# Interface determinants of a nanobody against a DUF2835 domain

## The starting complex

The target was a DUF2835 domain-containing protein from Bacteria, and the binder was a nanobody numbered sequentially along its chain. Both the structures and the changes in binding described here were computed; none was measured.

Target sequence: MELYFKLTLSYQDFLPYYQGLADKVEVRESQGRILWINGRHFRRFLTENGIHGQFKLVLDDKGQFVSLERL

Starting nanobody: QVQLQESGGGLVQAGDSLRLSCAASGRISSNYAMGWFRQAPGKEREFVAASAGGSYLRDSVKGRFTISRNNAKNTVYLQMNSLKPEDTAVYYCVAADNSDVLFFRRDSFYAYWGQGTQVTVSS

Here is the predicted structure of the unmutated complex.
Amino acid sequence: MELYFKLTLSYQDFLPYYQGLADKVEVRESQGRILWINGRHFRRFLTENGIHGQFKLVLDDKGQFVSLERL
Amino acid sequence: QVQLQESGGGLVQAGDSLRLSCAASGRISSNYAMGWFRQAPGKEREFVAASAGGSYLRDSVKGRFTISRNNAKNTVYLQMNSLKPEDTAVYYCVAADNSDVLFFRRDSFYAYWGQGTQVTVSS
């Protein structure tokens, strides 16, 4: 299953996920469904300006995480 | 592998408060989502609140209900203030297994369910 969403988080807003104080990031995907994604999957996209971009999320047939890519 | 036990339900008057508790036994990790669904007689089961890195509530209870969690006790709480007769329902504690992705408003994504506790709000 492929899901598409935009995410904009400032560096300050993301710090709790990096520090392990927060767990899941809430996103609205392109069909309007709301889901939680573990914040660890966004760490490699973090810059001094936070996390910004459009993303493709791939899930397996059980709804488990396969990959997350910035488009 | 996770067992959920609700407590704190009962009969109260409109405007009263109740605090529901749900204790989880078995293996629990920091990745678990915990929350509450409710079902009134003759109605579909509906999302009330969820806690996982944040607190999320059904729009109709925002400002009246609060969800909180004590990780040391593996317990989630639902504080229900300004109760109304339309809040009358069986309240179910729910938990999601260690999933990286969760459609948290959908009941089908929660693997663990408590037995339910009755909340009745009289006018």

The starting nanobody lay mainly against the target strand from Arg33 to Asn38. In CDR3, Asp100 formed a salt bridge with the target's Arg40 and hydrogen bonds with Asn38 and His41, while Leu102 paired backbone to backbone with Trp36. Phe103 covered Leu3, Arg33 and Leu35, and Phe104 met Ile34 and Trp36. From CDR2, Ala50, Ala52 and Tyr56 also touched Trp36, and Tyr56 reached Glu26. This design was the first reference.

## Trp36 and Asp100

One mutant combined A33P in CDR1, A52L in CDR2 and D107P in CDR3. Binding affinity following these replacements was predicted to be lower, and the reference was retained. Ala33 had only grazed Trp36, Ala52 had rested on it, and Asp107 had held no steady contact. The mutant's placement was uncertain, so its contacts could not explain the loss. Proline's rigidity may have disturbed a loop, but the three replacements were not separated.

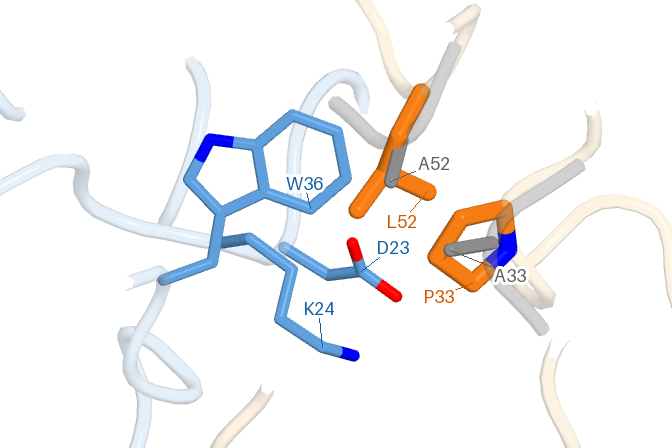
Close-up of A52L and A33P near target residues Asp23, Lys24 and Trp36, with the old side chains gray, the new ones orange and the target's residues blue. Each close-up shows one of several predicted models, with close polar atoms joined by dashes; only those that persist from model to model count as bonds in the text.

The next mutant paired G53D in CDR2 with D100I in CDR3. It was flagged as probably much looser than the reference, which stayed in place. Gly53 had made only slight contact with Asp23 and Lys24, whereas Asp100 had bonded to Arg40, His41 and Asn38. No reliable pose emerged. Isoleucine can neither carry charge nor hydrogen-bond through its side chain, which probably suited this polar corner poorly.

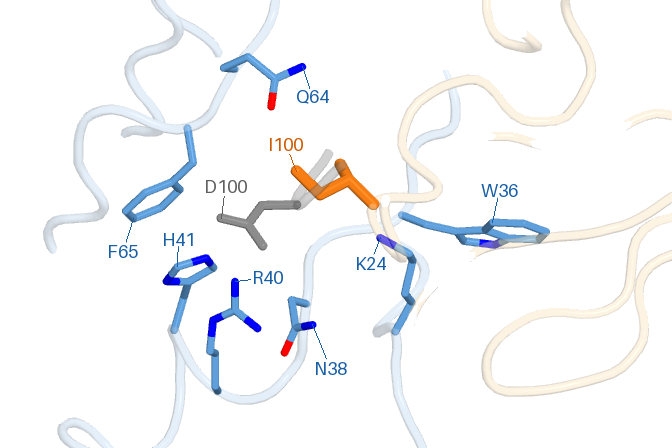
Close-up of D100I, laid onto the earlier design's pose, near target residues Asn38, Arg40 and His41.

A further mutant carried N31F in CDR1, G54N in CDR2 and L102V in CDR3. The computed verdict was stabilizing for binding, and all three replacements entered the reference. Val102 kept the backbone pairing with Trp36 and added contact with Lys24, while neither Phe31 nor Asn54 touched the target steadily. The whole pose had shifted: Asn98 gained a hydrogen bond to Lys24, and Ala50 and Ala52 left Trp36. A slimmer residue at 102 may have eased the fit, but the gain belonged to the set.

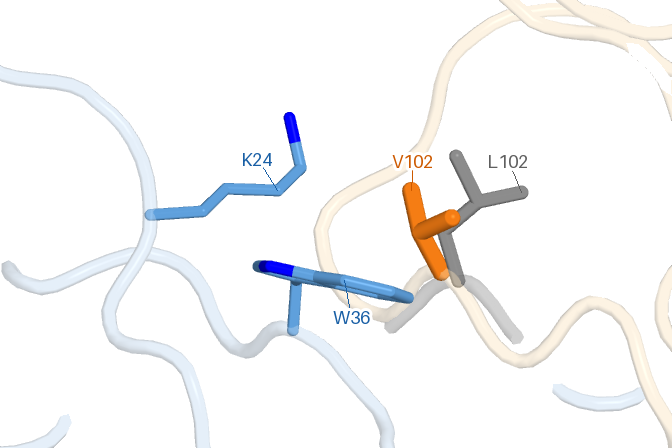
Close-up of L102V near target residues Lys24 and Trp36.

## Phe103 and CDR2

F103I and S108G, both in CDR3, were then combined. With them applied, binding to the target was presumably much reduced, and the reference was unchanged. Phe103 had covered Leu3, Arg33, Ile34 and Leu35; Ser108 had only brushed Asp61, Lys62 and Gly63. The mutant had no dependable pose. The smaller isoleucine may have covered less of the hydrophobic patch, although S108G could also have contributed.

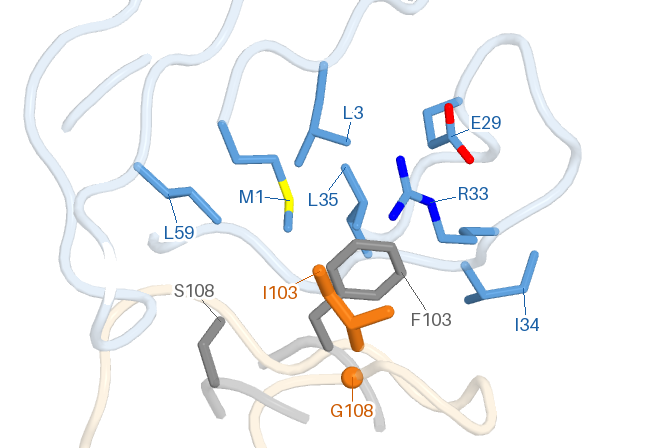
Close-up of F103I and S108G near target residues Leu3, Arg33, Ile34 and Leu35.

F103I appeared again with G53Y and Y56H, both in CDR2. Relative to the reference, predicted binding deteriorated sharply, and none of the three was kept. Ile103 retained only Leu35, and His56 merely skimmed Trp36, where Tyr56 had rested firmly. Tyr53 found no steady partner, although the binder's Tyr32 gained Lys24. Lost hydrophobic contact at 56 and 103 was the likeliest reason.

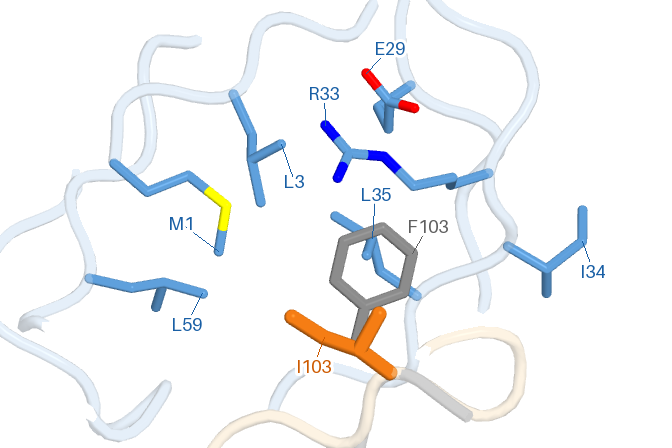
Close-up of F103I near target residues Leu3, Arg33, Ile34 and Leu35.

Another mutant joined A52L and G53Y in CDR2 to F103I. Its predicted affinity for the target fell far below that of the reference, which was carried on. Yet contacts had been gained: Leu52 met Lys24 and Trp36, Tyr53 hydrogen-bonded to the backbone of Asp23 and Lys24, and Phe31 reached Leu21, Ala22 and Asp23. Against this, Ile103 kept only Leu35, Val102 left Lys24 and Arg106 left Met1. The contacts alone did not account for so large a loss.

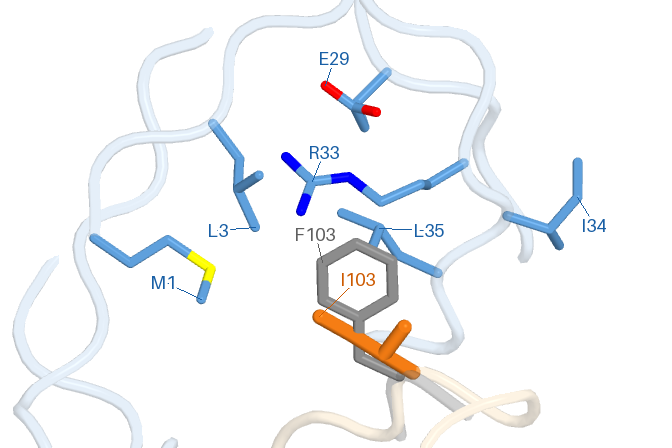
Close-up of F103I near target residues Leu3, Arg33, Ile34 and Leu35.

S99M and F103H altered CDR3 together. Binding affinity following this pair was predicted to be lower, so the reference stood. Met99 preserved the backbone hydrogen bond to Lys24 and added contact with Gln64, and Val101 gained Ile37. His103, however, kept only Leu35 of Phe103's four partners, and Arg106 lost Met1. The more polar histidine was probably less at home on this largely hydrophobic patch.

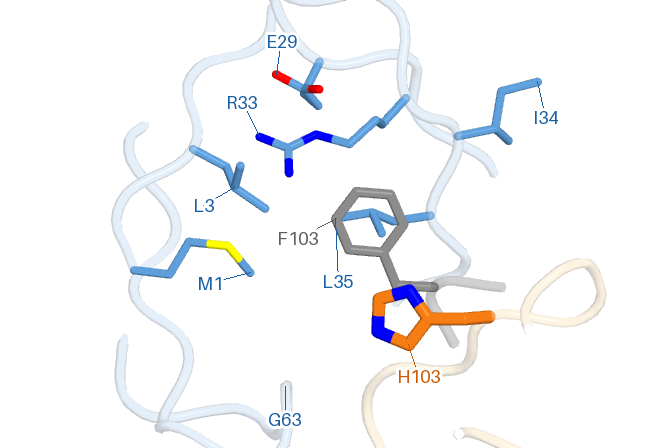
Close-up of F103H near target residues Leu3, Arg33, Ile34 and Leu35.

## Position 102 and the rest of CDR3

S99L, V102D and F103A made up the next CDR3 mutant. It was flagged as probably far looser than the reference, which remained as it was. Ser99 had bonded to Lys24 through its backbone, Val102 had lain against Lys24 and Trp36, and Phe103 had covered the patch around Leu35. The mutant yielded no trustworthy pose. Placing a charged aspartate beside Trp36 was plausibly unfavorable, though the other two replacements may have mattered as much.

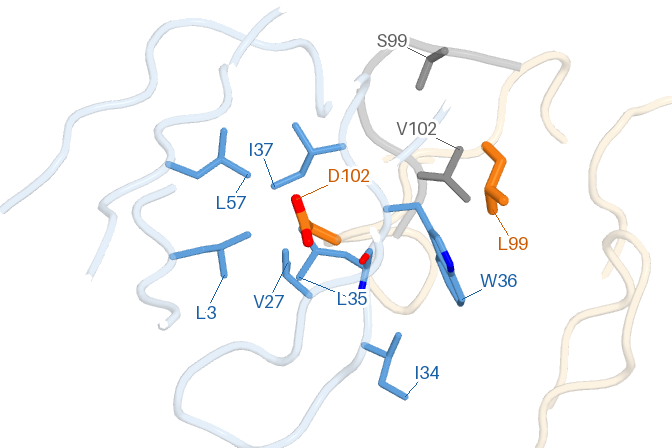
Close-up of V102D and S99L, laid onto the earlier design's pose, near target residues Ile34, Leu35, Trp36 and Ile37.

N98S, V102I and S108N were also tested together in CDR3. The computed verdict was strongly destabilizing for binding, and the reference did not change. Asn98 had hydrogen-bonded to Lys24, Val102 had touched Lys24 and Trp36, and Ser108 had sat at the margin. With the pose uncertain, the contacts gave no explanation, and the effect could not be assigned to any one position.

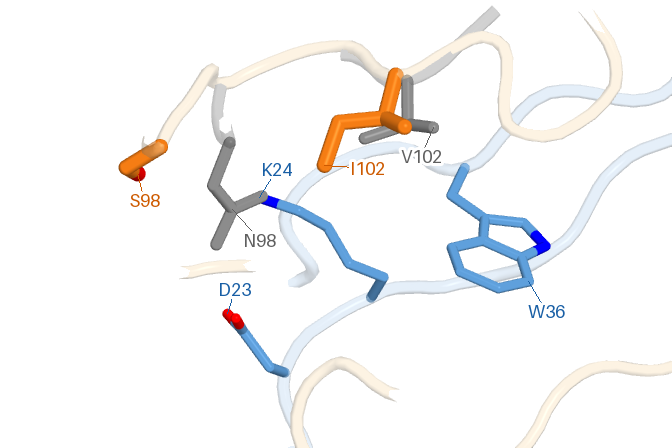
Close-up of V102I and N98S near target residues Asp23, Lys24 and Trp36.

## Position 56 and the Glu26 edge

A33P in CDR1 and Y56H in CDR2 were next combined. With both applied, binding was presumably enhanced, and the pair joined the reference. Tyr56 had rested on Trp36; His56 instead hydrogen-bonded to Glu26 and touched Ile34. Pro33 made no steady contact. The pose moved, bringing Phe31 to Ala22, Asp23 and the backbone hydrogen bond to Lys24 that Ser99 gave up, while Phe103 lost Arg33 and Ile34. A polar histidine beside an acidic glutamate offered a reasonable, though unisolated, explanation.

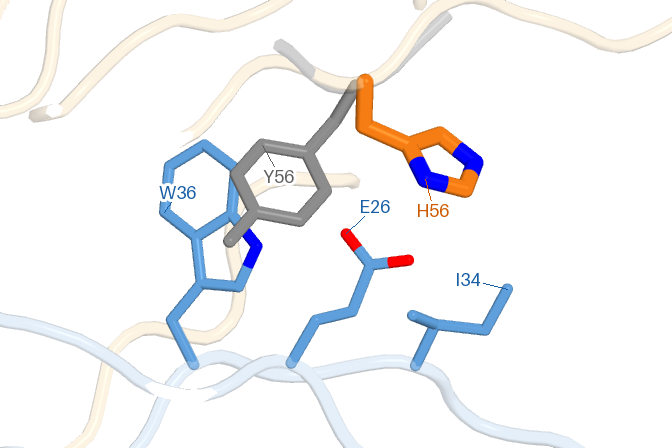
Close-up of Y56H near target residues Glu26, Ile34 and Trp36, with the old binder laid onto the new pose.

The following mutant brought together N54H in CDR2 with D100T and F103L in CDR3. Relative to the reference, predicted binding deteriorated greatly, and the reference was kept. Asn54 had by then hydrogen-bonded to the backbone of Lys24, Asp100 had engaged Asn38, Arg40 and His41, and Phe103 had covered Leu3, Leu35 and Leu59. The new pose was unreliable. Threonine's smaller polar side chain probably replaced aspartate poorly, but all three sites had been altered.

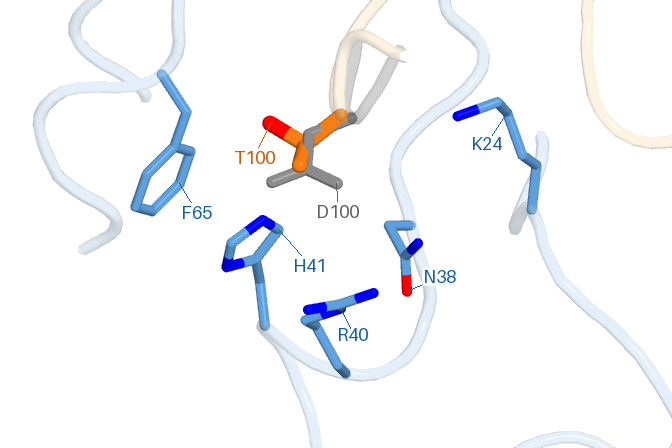
Close-up of D100T near target residues Asn38, Arg40 and His41.

## Positions 52, 103 and 104

A52L was combined with F103I and F104A. Predicted affinity for the target rose relative to the reference, and all three replacements were carried forward. Leu52 held Trp36 as Ala52 had. Ile103 kept Leu35 but lost Leu3 and Leu59, while Ala104 paired its backbone with Ile34 and still touched Trp36. Pro33 now met Trp36, and Asn54 moved from Lys24 to a hydrogen bond with Glu26. The smaller side chains may have allowed a closer backbone approach. Ile103 had featured in three weaker mutants, so its effect appeared to depend on its surroundings.

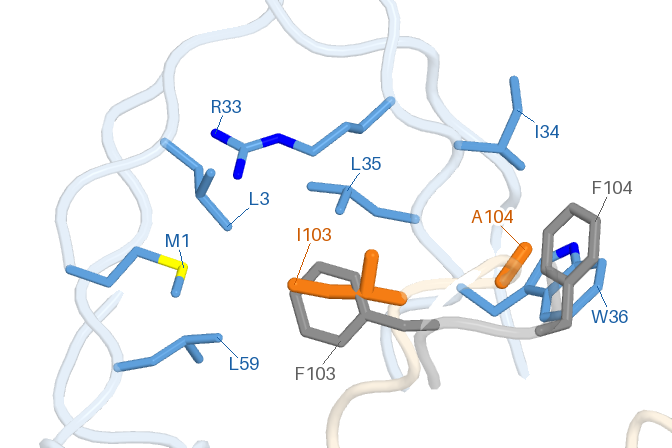
Close-up of F103I and F104A near target residues Leu3, Ile34, Leu35 and Trp36.

## Positions 31, 33, 54 and 100

F31Y in CDR1 and D100N in CDR3 were tested as a pair. Binding affinity following them was predicted to be essentially unchanged, and the reference was retained. Tyr31 kept Leu21 and Ala22 and hydrogen-bonded to the backbone of Leu21. Asn100 lost the salt bridge but hydrogen-bonded to both Arg40 and His41. Those polar contacts probably compensated for the missing charge.

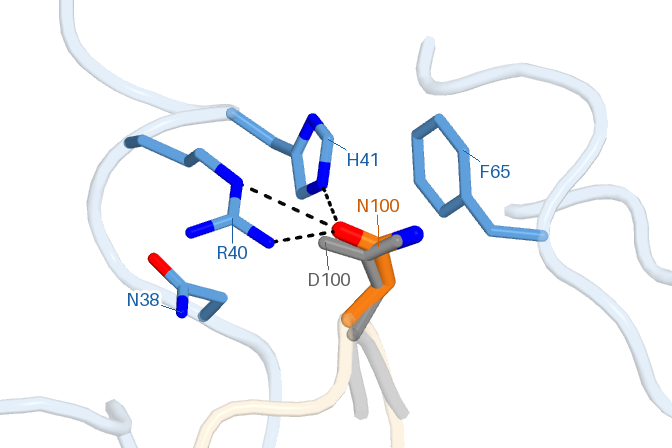
Close-up of D100N near target residues Asn38, Arg40, His41 and Phe65.

P33I, N54D and V102L spanned all three CDRs. The mutant was flagged as probably much looser than the reference, which was left unaltered. Ile33 lost Trp36, and Asp54 lost the hydrogen bond to Glu26, as did His56. Leu102 kept its pairing with Trp36 and even added Lys24. Repulsion between Asp54 and the like-charged Glu26 was a plausible contributor.

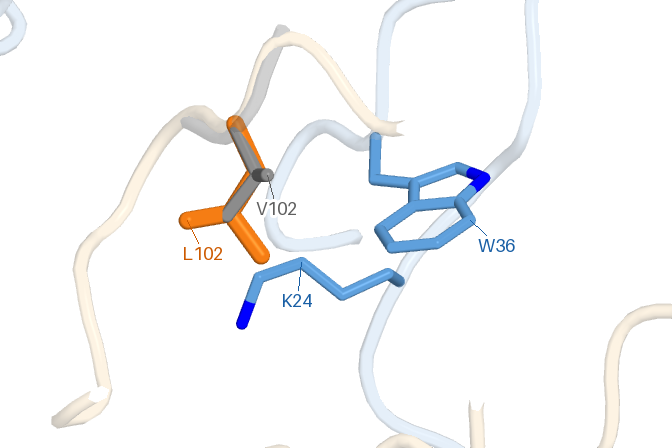
Close-up of V102L near target residues Lys24 and Trp36.

F31L in CDR1 was joined by D100G and A104E in CDR3. The computed verdict was strongly destabilizing for binding, and the reference persisted. Leu31 lost Leu21, while Gly100 kept only its backbone pairing with Asn38. Glu104 retained the contacts of Ala104 with Ile34 and Trp36. The loss of every side-chain contact at 100 was the clearest likely cause, but not an isolated one.

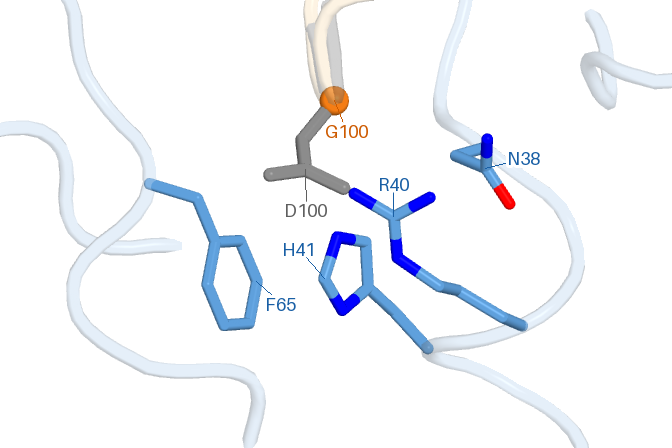
Close-up of D100G near target residues Asn38, Arg40, His41 and Phe65.

P33H in CDR1 was tested with R106S and Y110N in CDR3. With these applied, binding was presumably much reduced, so the reference was maintained. Pro33 had touched Trp36, Arg106 had sat near the like-charged Arg33 of the target, and Tyr110 had only skimmed Trp36. Removing Arg106 might have been expected to relieve repulsion, yet no gain appeared. The pose was unreliable and the contacts left the result unexplained.

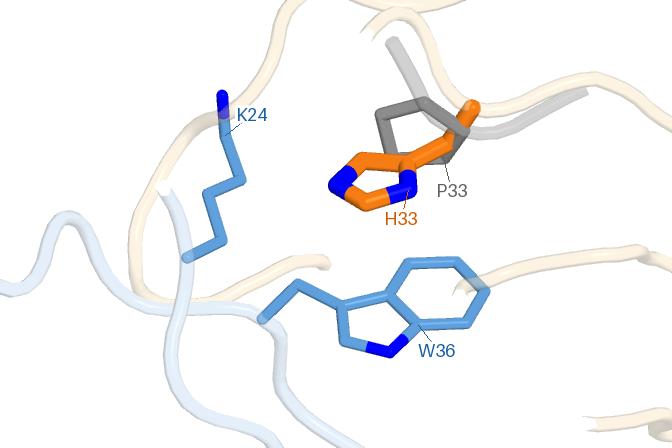
Close-up of P33H, laid onto the earlier design's pose, near target residues Lys24 and Trp36.

P33F, N54L and Y110R formed another mutant across CDR1, CDR2 and CDR3. Relative to the reference, predicted binding deteriorated markedly, and the reference again stood. Pro33 had rested on Trp36, Asn54 had hydrogen-bonded to Glu26, and Tyr110 had been peripheral. No secure pose was obtained. Leucine cannot form the hydrogen bond that Asn54 made, which may explain part of the loss.

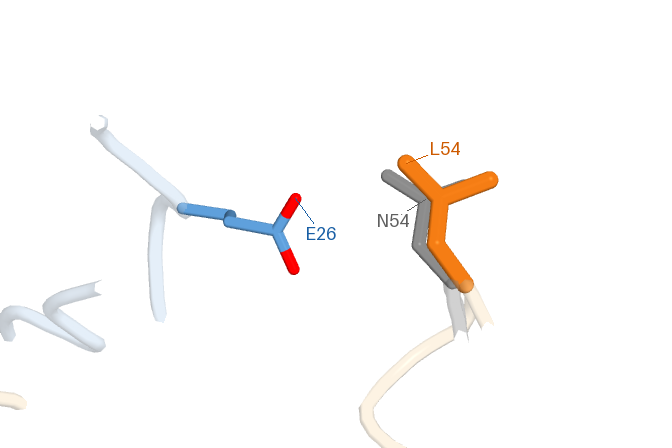
Close-up of N54L, laid onto the earlier design's pose, near target residue Glu26.

## The resulting design

The best design was therefore the reference established by A52L, F103I and F104A, which also carried N31F, A33P, G54N, Y56H and L102V. Its binding was predicted to be far better than that of the starting nanobody.

Best nanobody: QVQLQESGGGLVQAGDSLRLSCAASGRISSFYPMGWFRQAPGKEREFVAASLGNSHLRDSVKGRFTISRNNAKNTVYLQMNSLKPEDTAVYYCVAADNSDVVIARRDSFYAYWGQGTQVTVSS

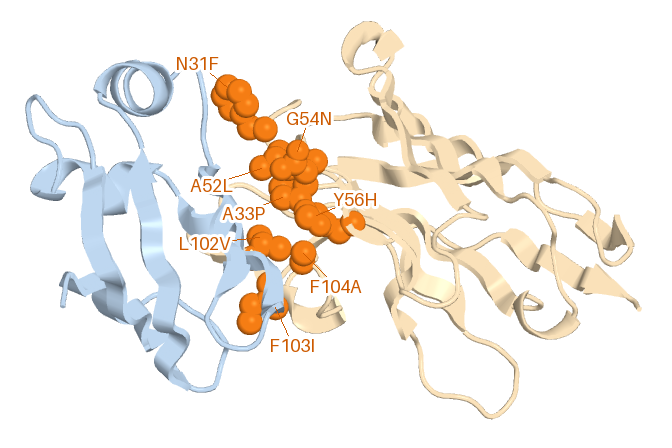
The whole final complex, with the target pale blue, the binder pale orange and the side chains that differ from the start shown as orange spheres.

## What this target wants from a binder

The predictions favored a CDR3 that paired its backbone with the target strand at Ile34, Trp36 and Asn38. Position 100 needed a polar side chain able to engage Arg40 and His41: aspartate served, asparagine was about equal in company with F31Y, and mutants with isoleucine, threonine or glycine fared far worse. Valine was favored at 102; mutants carrying aspartate, isoleucine or leucine there lost ground. At 103, phenylalanine and isoleucine each suited some settings, so that position should be judged with its neighbours, particularly 104, where alanine was accepted.

Around Trp36, proline at 33 and leucine at 52 were favored in the later reference, though both had appeared in weaker mutants earlier. Near Glu26, asparagine at 54 and histidine at 56 supplied hydrogen bonds, whereas aspartate at 54 risked repulsion. An aromatic residue at 31 suited the loop from Leu21 to Asp23. Glycine at 53 was best left alone, since every mutant that replaced it was predicted to be far weaker. Because replacements were always made in groups, these preferences remain inferences about combinations, not proven effects of single residues.